Designing a minibinder against a bacterial MobA/MobL domain

A tyrosine in a loop near the target's N-terminus stands out at this site, with several side chains of the starting binder gathered around it. The target is a bacterial MobA/MobL domain-containing protein, and the binder has 63 residues. All structures and outcomes here are computed, and none has been measured.

Target sequence: MNFMFGVLEREYAGRTNSAVEFATAKLQPVPAATEHVFVTAERAEVILPDGADDRFADPMVLAEEVDRAAVPGKPALLCYVTLYYPDVVRLHHAWSDARSFAAVLADRFDVATITALHAPHRAGSANPVHAHLLVAPRRLTALGLGQYEHMFCFPRGQRELARMWDEHRAALVRA

Starting binder: MKFEMEQMRKLADYAKLSGEEKEEILKKVDELIKNHDWNGLDEYLMSLMMKYPEAFEKVIEDN

The predicted pose of the binder on its target:
Amino acid sequence: MNFMFGVLEREYAGRTNSAVEFATAKLQPVPAATEHVFVTAERAEVILPDGADDRFADPMVLAEEVDRAAVPGKPALLCYVTLYYPDVVRLHHAWSDARSFAAVLADRFDVATITALHAPHRAGSANPVHAHLLVAPRRLTALGLGQYEHMFCFPRGQRELARMWDEHRAALVRA
Amino acid sequence: MKFEMEQMRKLADYAKLSGEEKEEILKKVDELIKNHDWNGLDEYLMSLMMKYPEAFEKVIEDN
Repeated sequence: MNFMFGVLEREYAGRTNSAVEFATAKLQPVPAATEHVFVTAERAEVILPDGADDRFADPMVLAEEVDRAAVPGKPALLCYVTLYYPDVVRLHHAWSDARSFAAVLADRFDVATITALHAPHRAGSANPVHAHLLVAPRRLTALGLGQYEHMFCFPRGQRELARMWDEHRAALVRA
Repeated sequence: MKFEMEQMRKLADYAKLSGEEKEEILKKVDELIKNHDWNGLDEYLMSLMMKYPEAFEKVIEDN
């Protein structure tokens, strides 16, 4: 329902994209006020699967590795999911919910997710509170980025992820 | 980014937009992607989802 899905690919119309540049945009919804504060999103965290090297808890280290380890002929760099919270009263509730969904993805698929919470109303926007989940579409283990998870690479993943999101929200209400 | 273009084609069809309206949407999405205006793309796509919520649901159901 309040869900968007997309796939950042390495090539578009003869132009090259990067996971670093894309993740930077989601980590910096507004310009950084000083050179010492990189992240301007309300919250940001990498949700790691079990077994991943702790260095990947830094979103830029992860995004750089996605770009570095990209496989020729495998176009997907990041799956990006946006979760919308138009009725949320407190930002920390939206944050807790978004990060718990990213944790479900890590648990089920061994994928890492760069999770960022945006509060556009604090910058004068009418847009709702939302979270970006930037999923590296590959299993991440002690050996680094490995097998591609096709759910995060193709349009069919949209329906599956939307269903998982609906189930996740339904479970939270019952709790 | 071909997914976003295809999704917007479907959105325009499900919302029964004119050919002119469809081409405007596709041109805007293409420009935002080519310019690497990733936050502008977010805002534009969110505006389309808010404007055509039923069409957007049908796009999801088709995948």

Each variant is compared with the baseline, the best design so far. Swapped residues belong to the binder, and the residues they touch belong to the target. Several swaps arrive together, so any explanation is an inference.

1. Would F3L, M5P and I33V be preferred over the baseline? F3 rests on V7 and C153 to P155, while M5 and I33 lean on Y12. Result: No, the baseline is predicted to bind far better. L3 touches F5 and P155, V33 keeps Y12, and P5 only grazes it. Proline may distort the first helix, since hydrogen bonds to target V7 and E9 disappear.

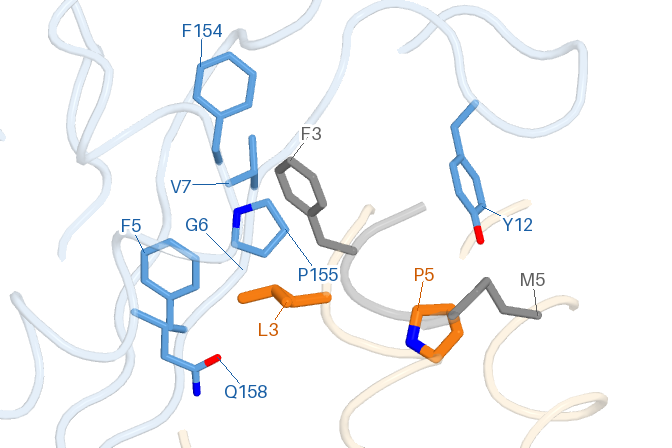
F3L and M5P near target V7, Y12 and P155, with old side chains gray, new ones orange and target residues blue. Dashes in these pictures mark polar contacts in a single prediction; the discussion ignores those that don't recur across predictions.

2. Is the N35S, L45V, M46A variant worse at binding? N35 has no steady partner, L45 touches M4, and M46 covers Y84, N127 and P128. Result: Yes, it is predicted to be worse. S35 stays free and V45 keeps M4, but A46 retains only N127. Alanine is probably too short for this patch.

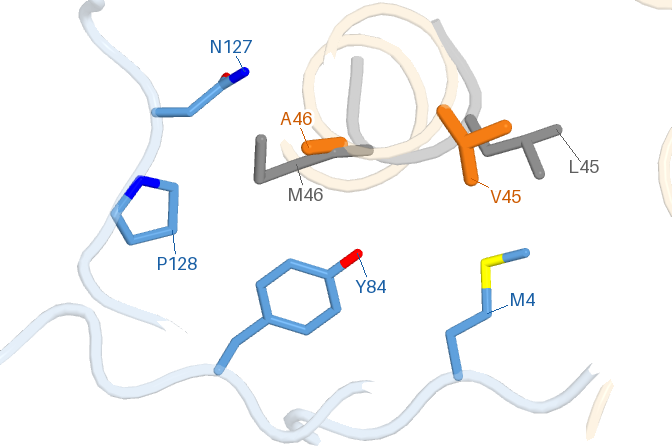
M46A and L45V beside target M4, Y84, N127 and P128.

3. Should M1F, K34W and M46L be prioritized? M1 nestles against L8, Y12 and Y80, K34 against Y12 and R15, and M46 against Y84, N127 and P128. Result: No, predicted binding falls sharply. F1 keeps its partners, W34 trades Y12 for A13, and L46 leaves P128 for M4 and H130. Binder W38 loses target L8, so the new rings may crowd this region.

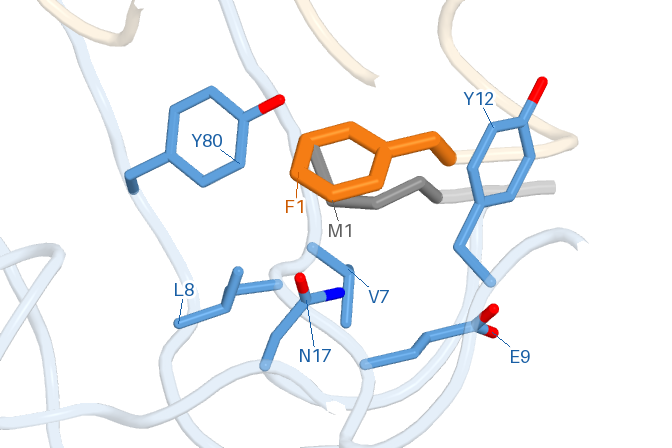
M1F among target L8, Y12 and Y80.

4. What do M1Q, E4L and N63R do to binding? M1 touches L8, Y12 and Y80, E4 hydrogen-bonds to Y80 and the V7 backbone, and N63 meets P155 and Q158. Result: They greatly impair predicted binding. Q1 loses Y80, and R63 merely brushes P155 and R159. Leucine cannot make the side-chain hydrogen bonds of E4, a likely cost.

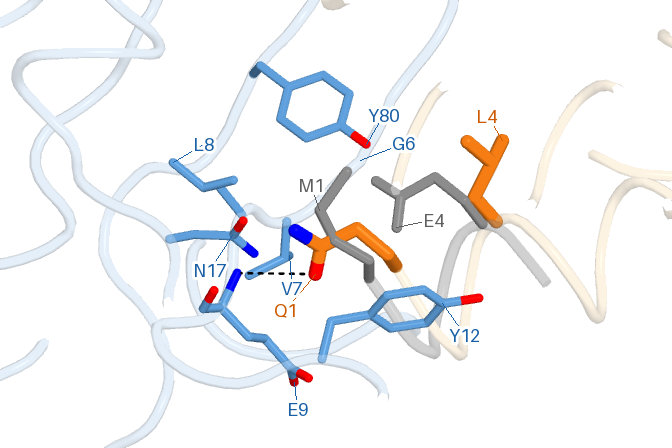
M1Q and E4L near target V7, Y12 and Y80.

5. Do M1F, L41G and L45K together gain affinity? M1 lies on L8, Y12 and Y80, L41 grazes Y80, and L45 touches M4. Result: No, predicted affinity drops steeply. F1 and K45 keep their partners, while G41 has none. Glycine may loosen the third helix, and a charge probably suits the greasy M4 poorly.

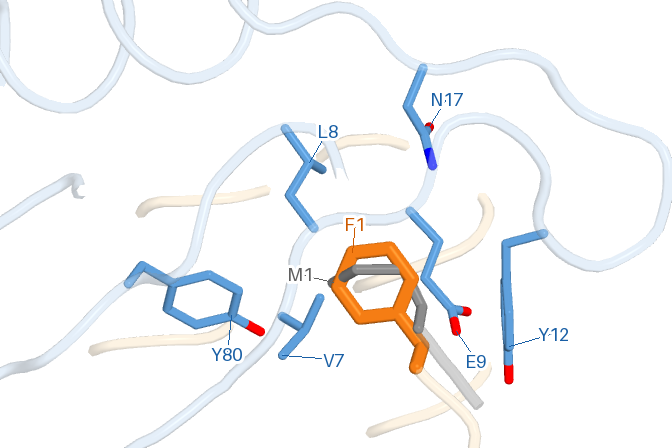
M1F beside target L8, E9, Y12 and Y80.

6. Is binding preserved, improved or reduced following M1Y, K34P and L41W? M1 contacts L8, Y12 and Y80, K34 contacts Y12 and R15, and L41 skims Y80. Result: Greatly reduced, in the prediction. W41 hydrogen-bonds to Y80, but Y1 loses L8 and Y80, and P34 stops resting on R15. The tryptophan may crowd binder E4, which no longer lies against Y80.

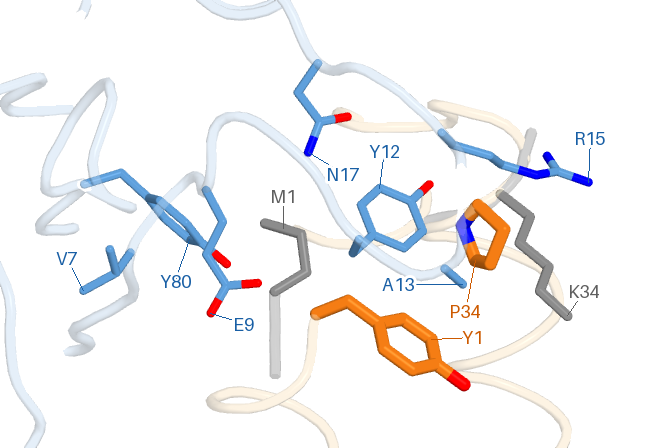
M1Y and K34P around target Y12, R15 and Y80.

7. Would K2D, M46D and I60D be preferred? The K2 backbone bonds to E9, M46 spans Y84, N127 and P128, and I60 touches Q158. Result: No, the baseline is expected to bind better. D46 and D60 hydrogen-bond to Y84 and Q158, but D2 loses E9 and D46 loses P128. Short, charged side chains may not repay the lost nonpolar surface.

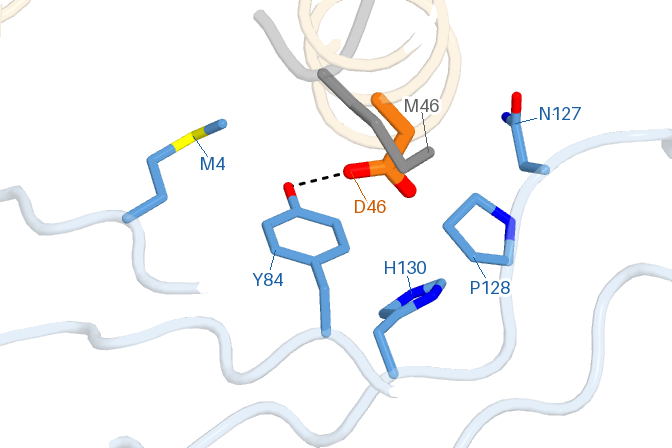
M46D near target Y84, N127 and P128.

8. Is the H36R, M46F, I60L variant worse at binding? H36 hydrogen-bonds to N17 and E21, M46 covers Y84, N127 and P128, and I60 meets Q158. Result: No, it is predicted to be about equivalent, and the baseline stays. F46 covers the same patch, and L60 adds target M1, F3 and A162. R36 forms a salt bridge with E21, perhaps offset by the like charge of nearby R15.

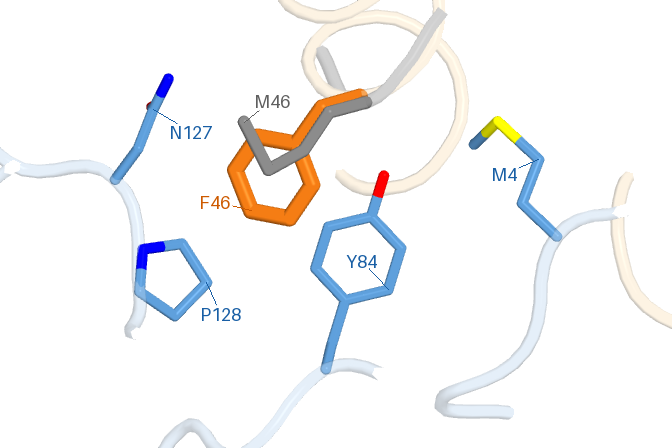
M46F against target Y84, N127 and P128.

9. Should I33R, F56L and N63E be prioritized? I33 rests on Y12, F56 on M4, and N63 on P155, with a hydrogen bond to Q158. Result: No, computed binding falls a long way. R33 and L56 keep their partners, while E63 only skims P155 to R159. The contacts explain little here, though the binder's own core may suffer.

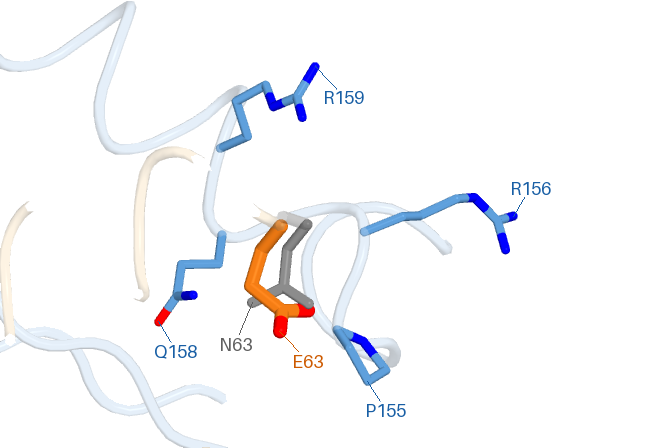
N63E beside target P155, R156, Q158 and R159.

10. What do M46R, M50F and E57K do to binding? M46 lies across Y84, N127 and P128, M50 touches P128, and E57 grazes target M1. Result: They enhance predicted binding, and this variant becomes the baseline. R46 keeps Y84 and hydrogen-bonds to N127, F50 covers P128, and K57 settles against target M1. Arginine plausibly fits by combining a long stem with a polar tip.

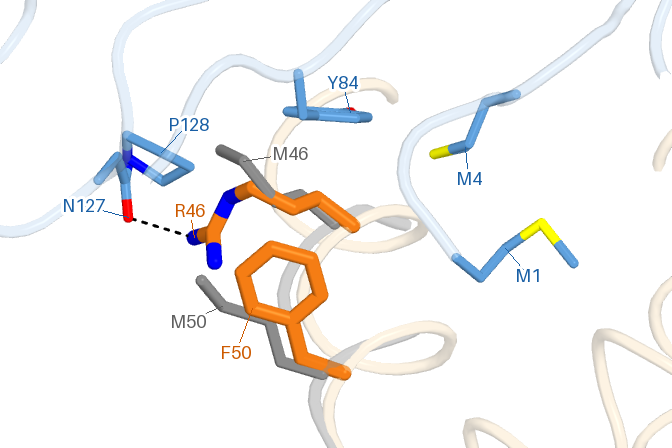
M46R and M50F near target Y84, N127 and P128.

11. Do E4T, N39Q and L41Y together gain affinity? E4 bonds to V7 and Y80, N39 bonds to the A25 backbone, and L41 brushes Y80. Result: No, they reduce predicted affinity. T4 and Y41 both bond to Y80, but T4 misses V7 and Q39 leaves A25. Reaching the target's backbone probably requires the right side-chain length.

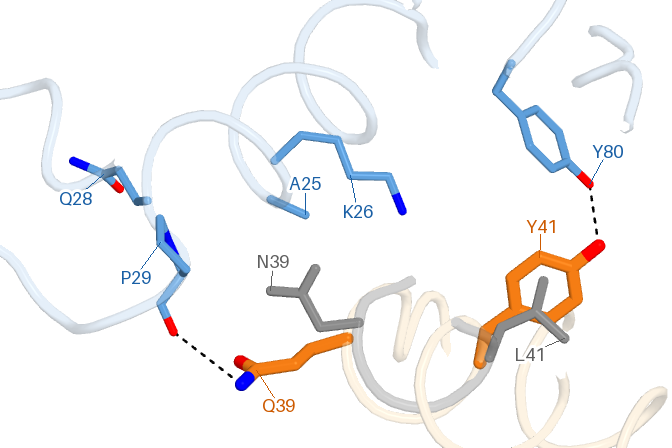
N39Q and L41Y near target A25, P29 and Y80.

12. Is binding preserved, improved or reduced following H36F, L45V and F56D? H36 bonds to N17 and E21, L45 touches M4, and F56 now only grazes M4. Result: Predicted binding is much reduced. F36 lies on R15 and E21 without hydrogen bonds, V45 keeps M4, and D56 just brushes target M1. Position 36 may need a polar group, and position 56 a large ring.

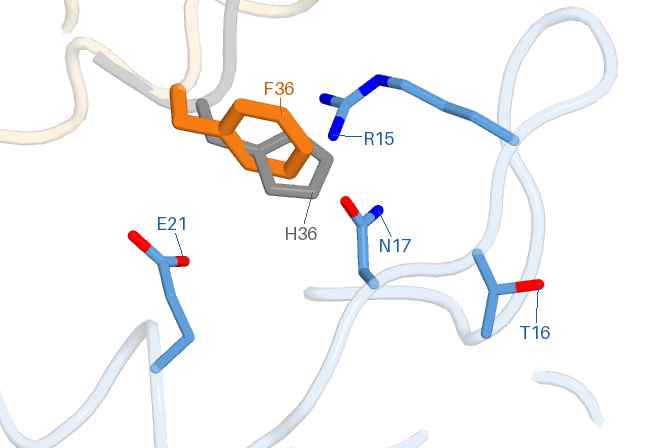
H36F among target R15, N17 and E21.

13. Would K2Y, E4H and L45V be preferred? K2 bonds through its backbone to E9, E4 bonds to V7 and Y80, and L45 meets M4. Result: No, the baseline is predicted to bind much better. V45 keeps M4 and H4 keeps Y80, but H4 loses V7, and binder M1 and Y2 lose the bonds to E9. The binder's N-terminus seems less well anchored.

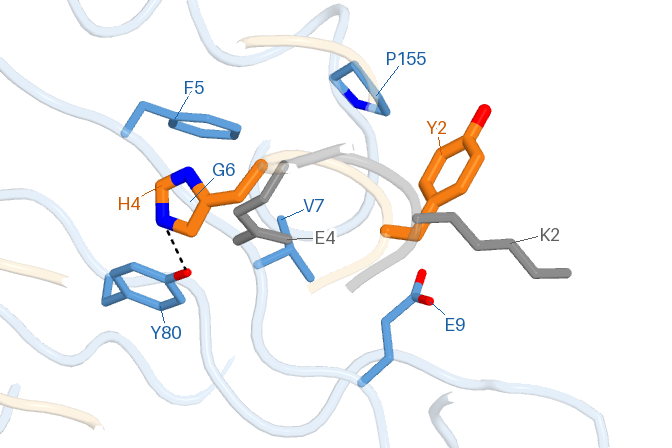
E4H and K2Y near target V7, E9 and Y80.

14. Is the F3I, F56W, D62S variant worse at binding? F3 now touches F5, G6, P155 and Q158, F56 grazes M4, and D62 has no steady partner. Result: No, it is predicted to be better and becomes the baseline. I3 fits among F5, V7, F154 and P155, and S62 skims Q158. W56 rests on M4 and bonds to the backbone of target F3, which phenylalanine's ring cannot do. Binder M1 and Q7 also gain bonds to the backbone of target V7 and F5, suggesting a closer fit along this strand.

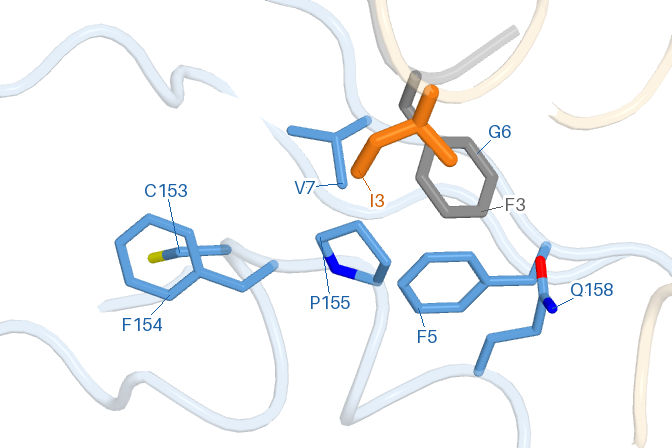
F3I among target F5, V7, F154 and P155.

15. Should D42S, E43D and L45I be prioritized? D42 forms a salt bridge with K26, E43 bonds to N127, and L45 touches M4. Result: Yes, predicted binding rises, and all three swaps join the baseline. S42 and binder N39 both hydrogen-bond to K26, D43 barely reaches N127, and I45 keeps M4. Neutral partners apparently suffice for K26, though the contacts do not clearly explain the gain.

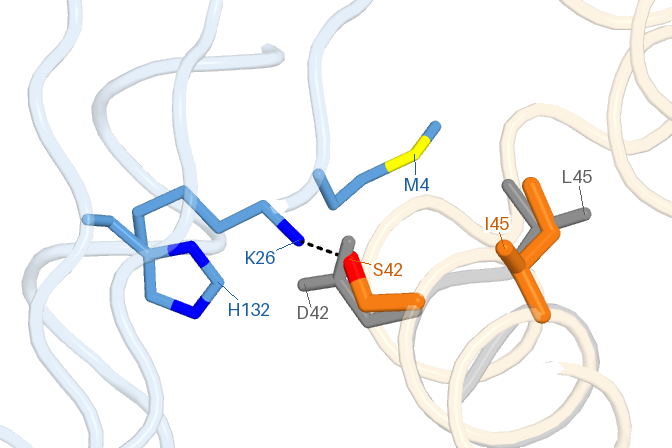
D42S and L45I near target M4, K26 and H132.

16. What do M1K, R46M and N63M do to binding? M1 engages V7 to E9, Y12 and Y80, R46 covers Y84, N127 and P128, and N63 meets P155 and R159. Result: They leave predicted binding about unchanged, so the baseline stays. M46 covers the same patch without the N127 hydrogen bond, and M63 touches P155 and Q158. K1 loses its contacts, but binder K2 takes up V7 and Y12, perhaps compensating.

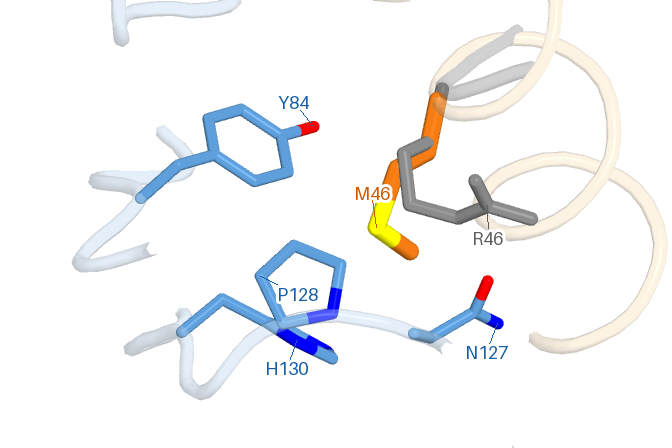
R46M beside target Y84, N127 and P128.

17. Do F50V, S62T and N63Q together gain affinity? F50 lies on Y84 and P128, S62 grazes Q158, and N63 meets P155 and R159. Result: No, predicted affinity is essentially unchanged, and none is kept. Q63 retains P155, while V50 and T62 have no steady partners. These positions seem to be a tolerant rim.

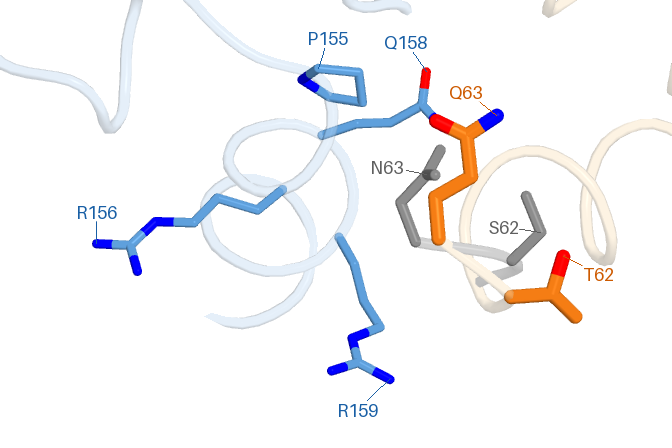
N63Q and S62T near target P155, Q158 and R159.

18. Is binding preserved, improved or reduced following E4K, I33L and I60F? E4 contacts G6, V7 and Y80, I33 contacts Y12, and I60 contacts target M1, F3 and Q158. Result: Sharply reduced in the model, and the binder shifts position. K4 loses the bonds to V7 and Y80 and bonds to the F5 backbone, L33 keeps Y12, and F60 retains only Q158. The reversed charge or the bulky ring could drive the shift.

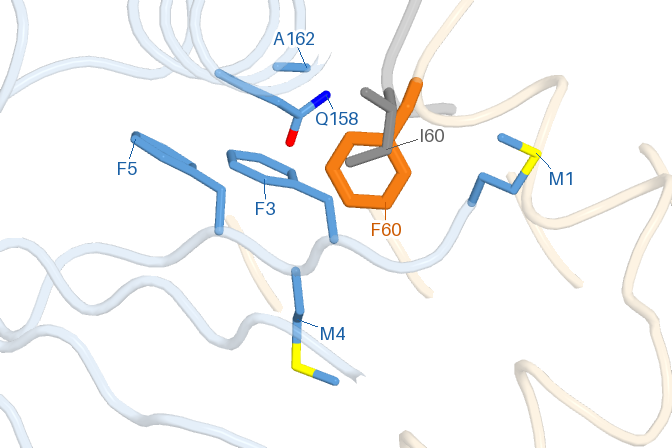
I60F near target M1, F3, Q158 and A162.

19. Would K2Y, I3T and R46A be preferred? K2 brushes E9, I3 sits among F5, V7, F154 and P155, and R46 spans Y84, N127 and P128. Result: No, the baseline is predicted to bind better. Y2 gains contact with E9 and P155, but T3 touches only F5 and G6, and A46 only Y84. Both smaller side chains probably leave their patches underfilled.

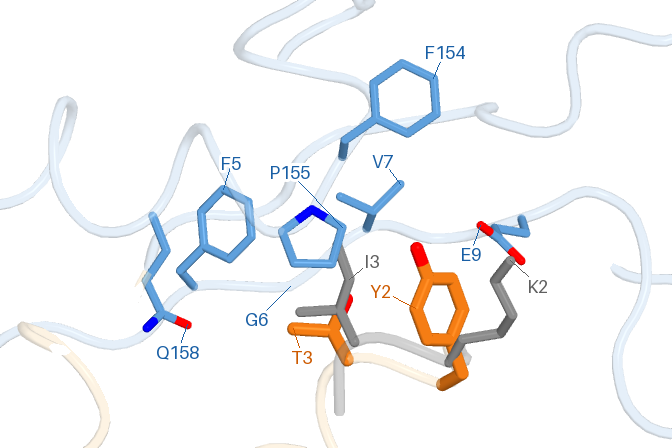
I3T and K2Y near target F5, E9 and P155.

The best design is variant 15, which carries F3I, D42S, E43D, L45I, M46R, M50F, F56W, E57K and D62S. It is predicted to bind far better than the start, and its interface is modelled with confidence.

Final binder: MKIEMEQMRKLADYAKLSGEEKEEILKKVDELIKNHDWNGLSDYIRSLMFKYPEAWKKVIESN

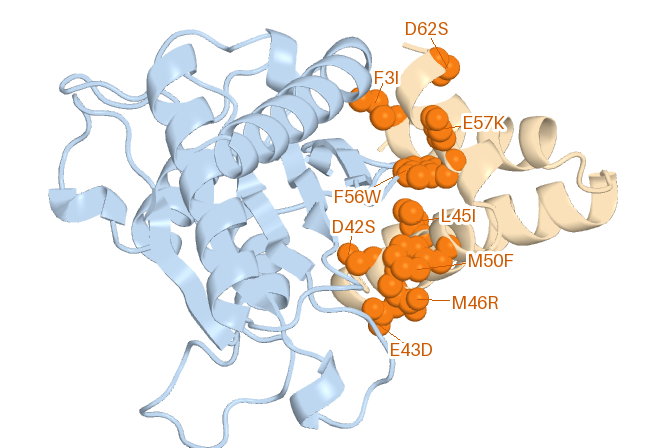
The final complex, with the target pale blue, the binder pale orange and side chains that differ from the start as orange spheres.

What does this target want? The predictions favor a close fit along its N-terminal strand: isoleucine at binder position 3 between F5 and F154, glutamate at 4 for V7 and Y80, and isoleucine at 45 and tryptophan at 56 against M4. They favor a long or large side chain at 46 across Y84, N127 and P128, and an aliphatic one at 60 near Q158. Around target Y12, they support keeping binder M1, I33 and K34, although lysine at 1 is tolerated in one combination. Hydrogen-bonding groups suit 36, facing E21, and 39 and 42, facing K26. Binder W38 contacts L8, F22 and A25 but is never varied, while positions 50 and 62 look forgiving.

The predictions disfavor replacing binder E4, rings at 1 or 2, proline at 5 or 34, glycine or large rings at 41, valine or lysine at 45, alanine or aspartate at 46, smaller residues at 56, and a charged side chain at 63. Each of these preferences comes from swaps made in combination, so none is established on its own.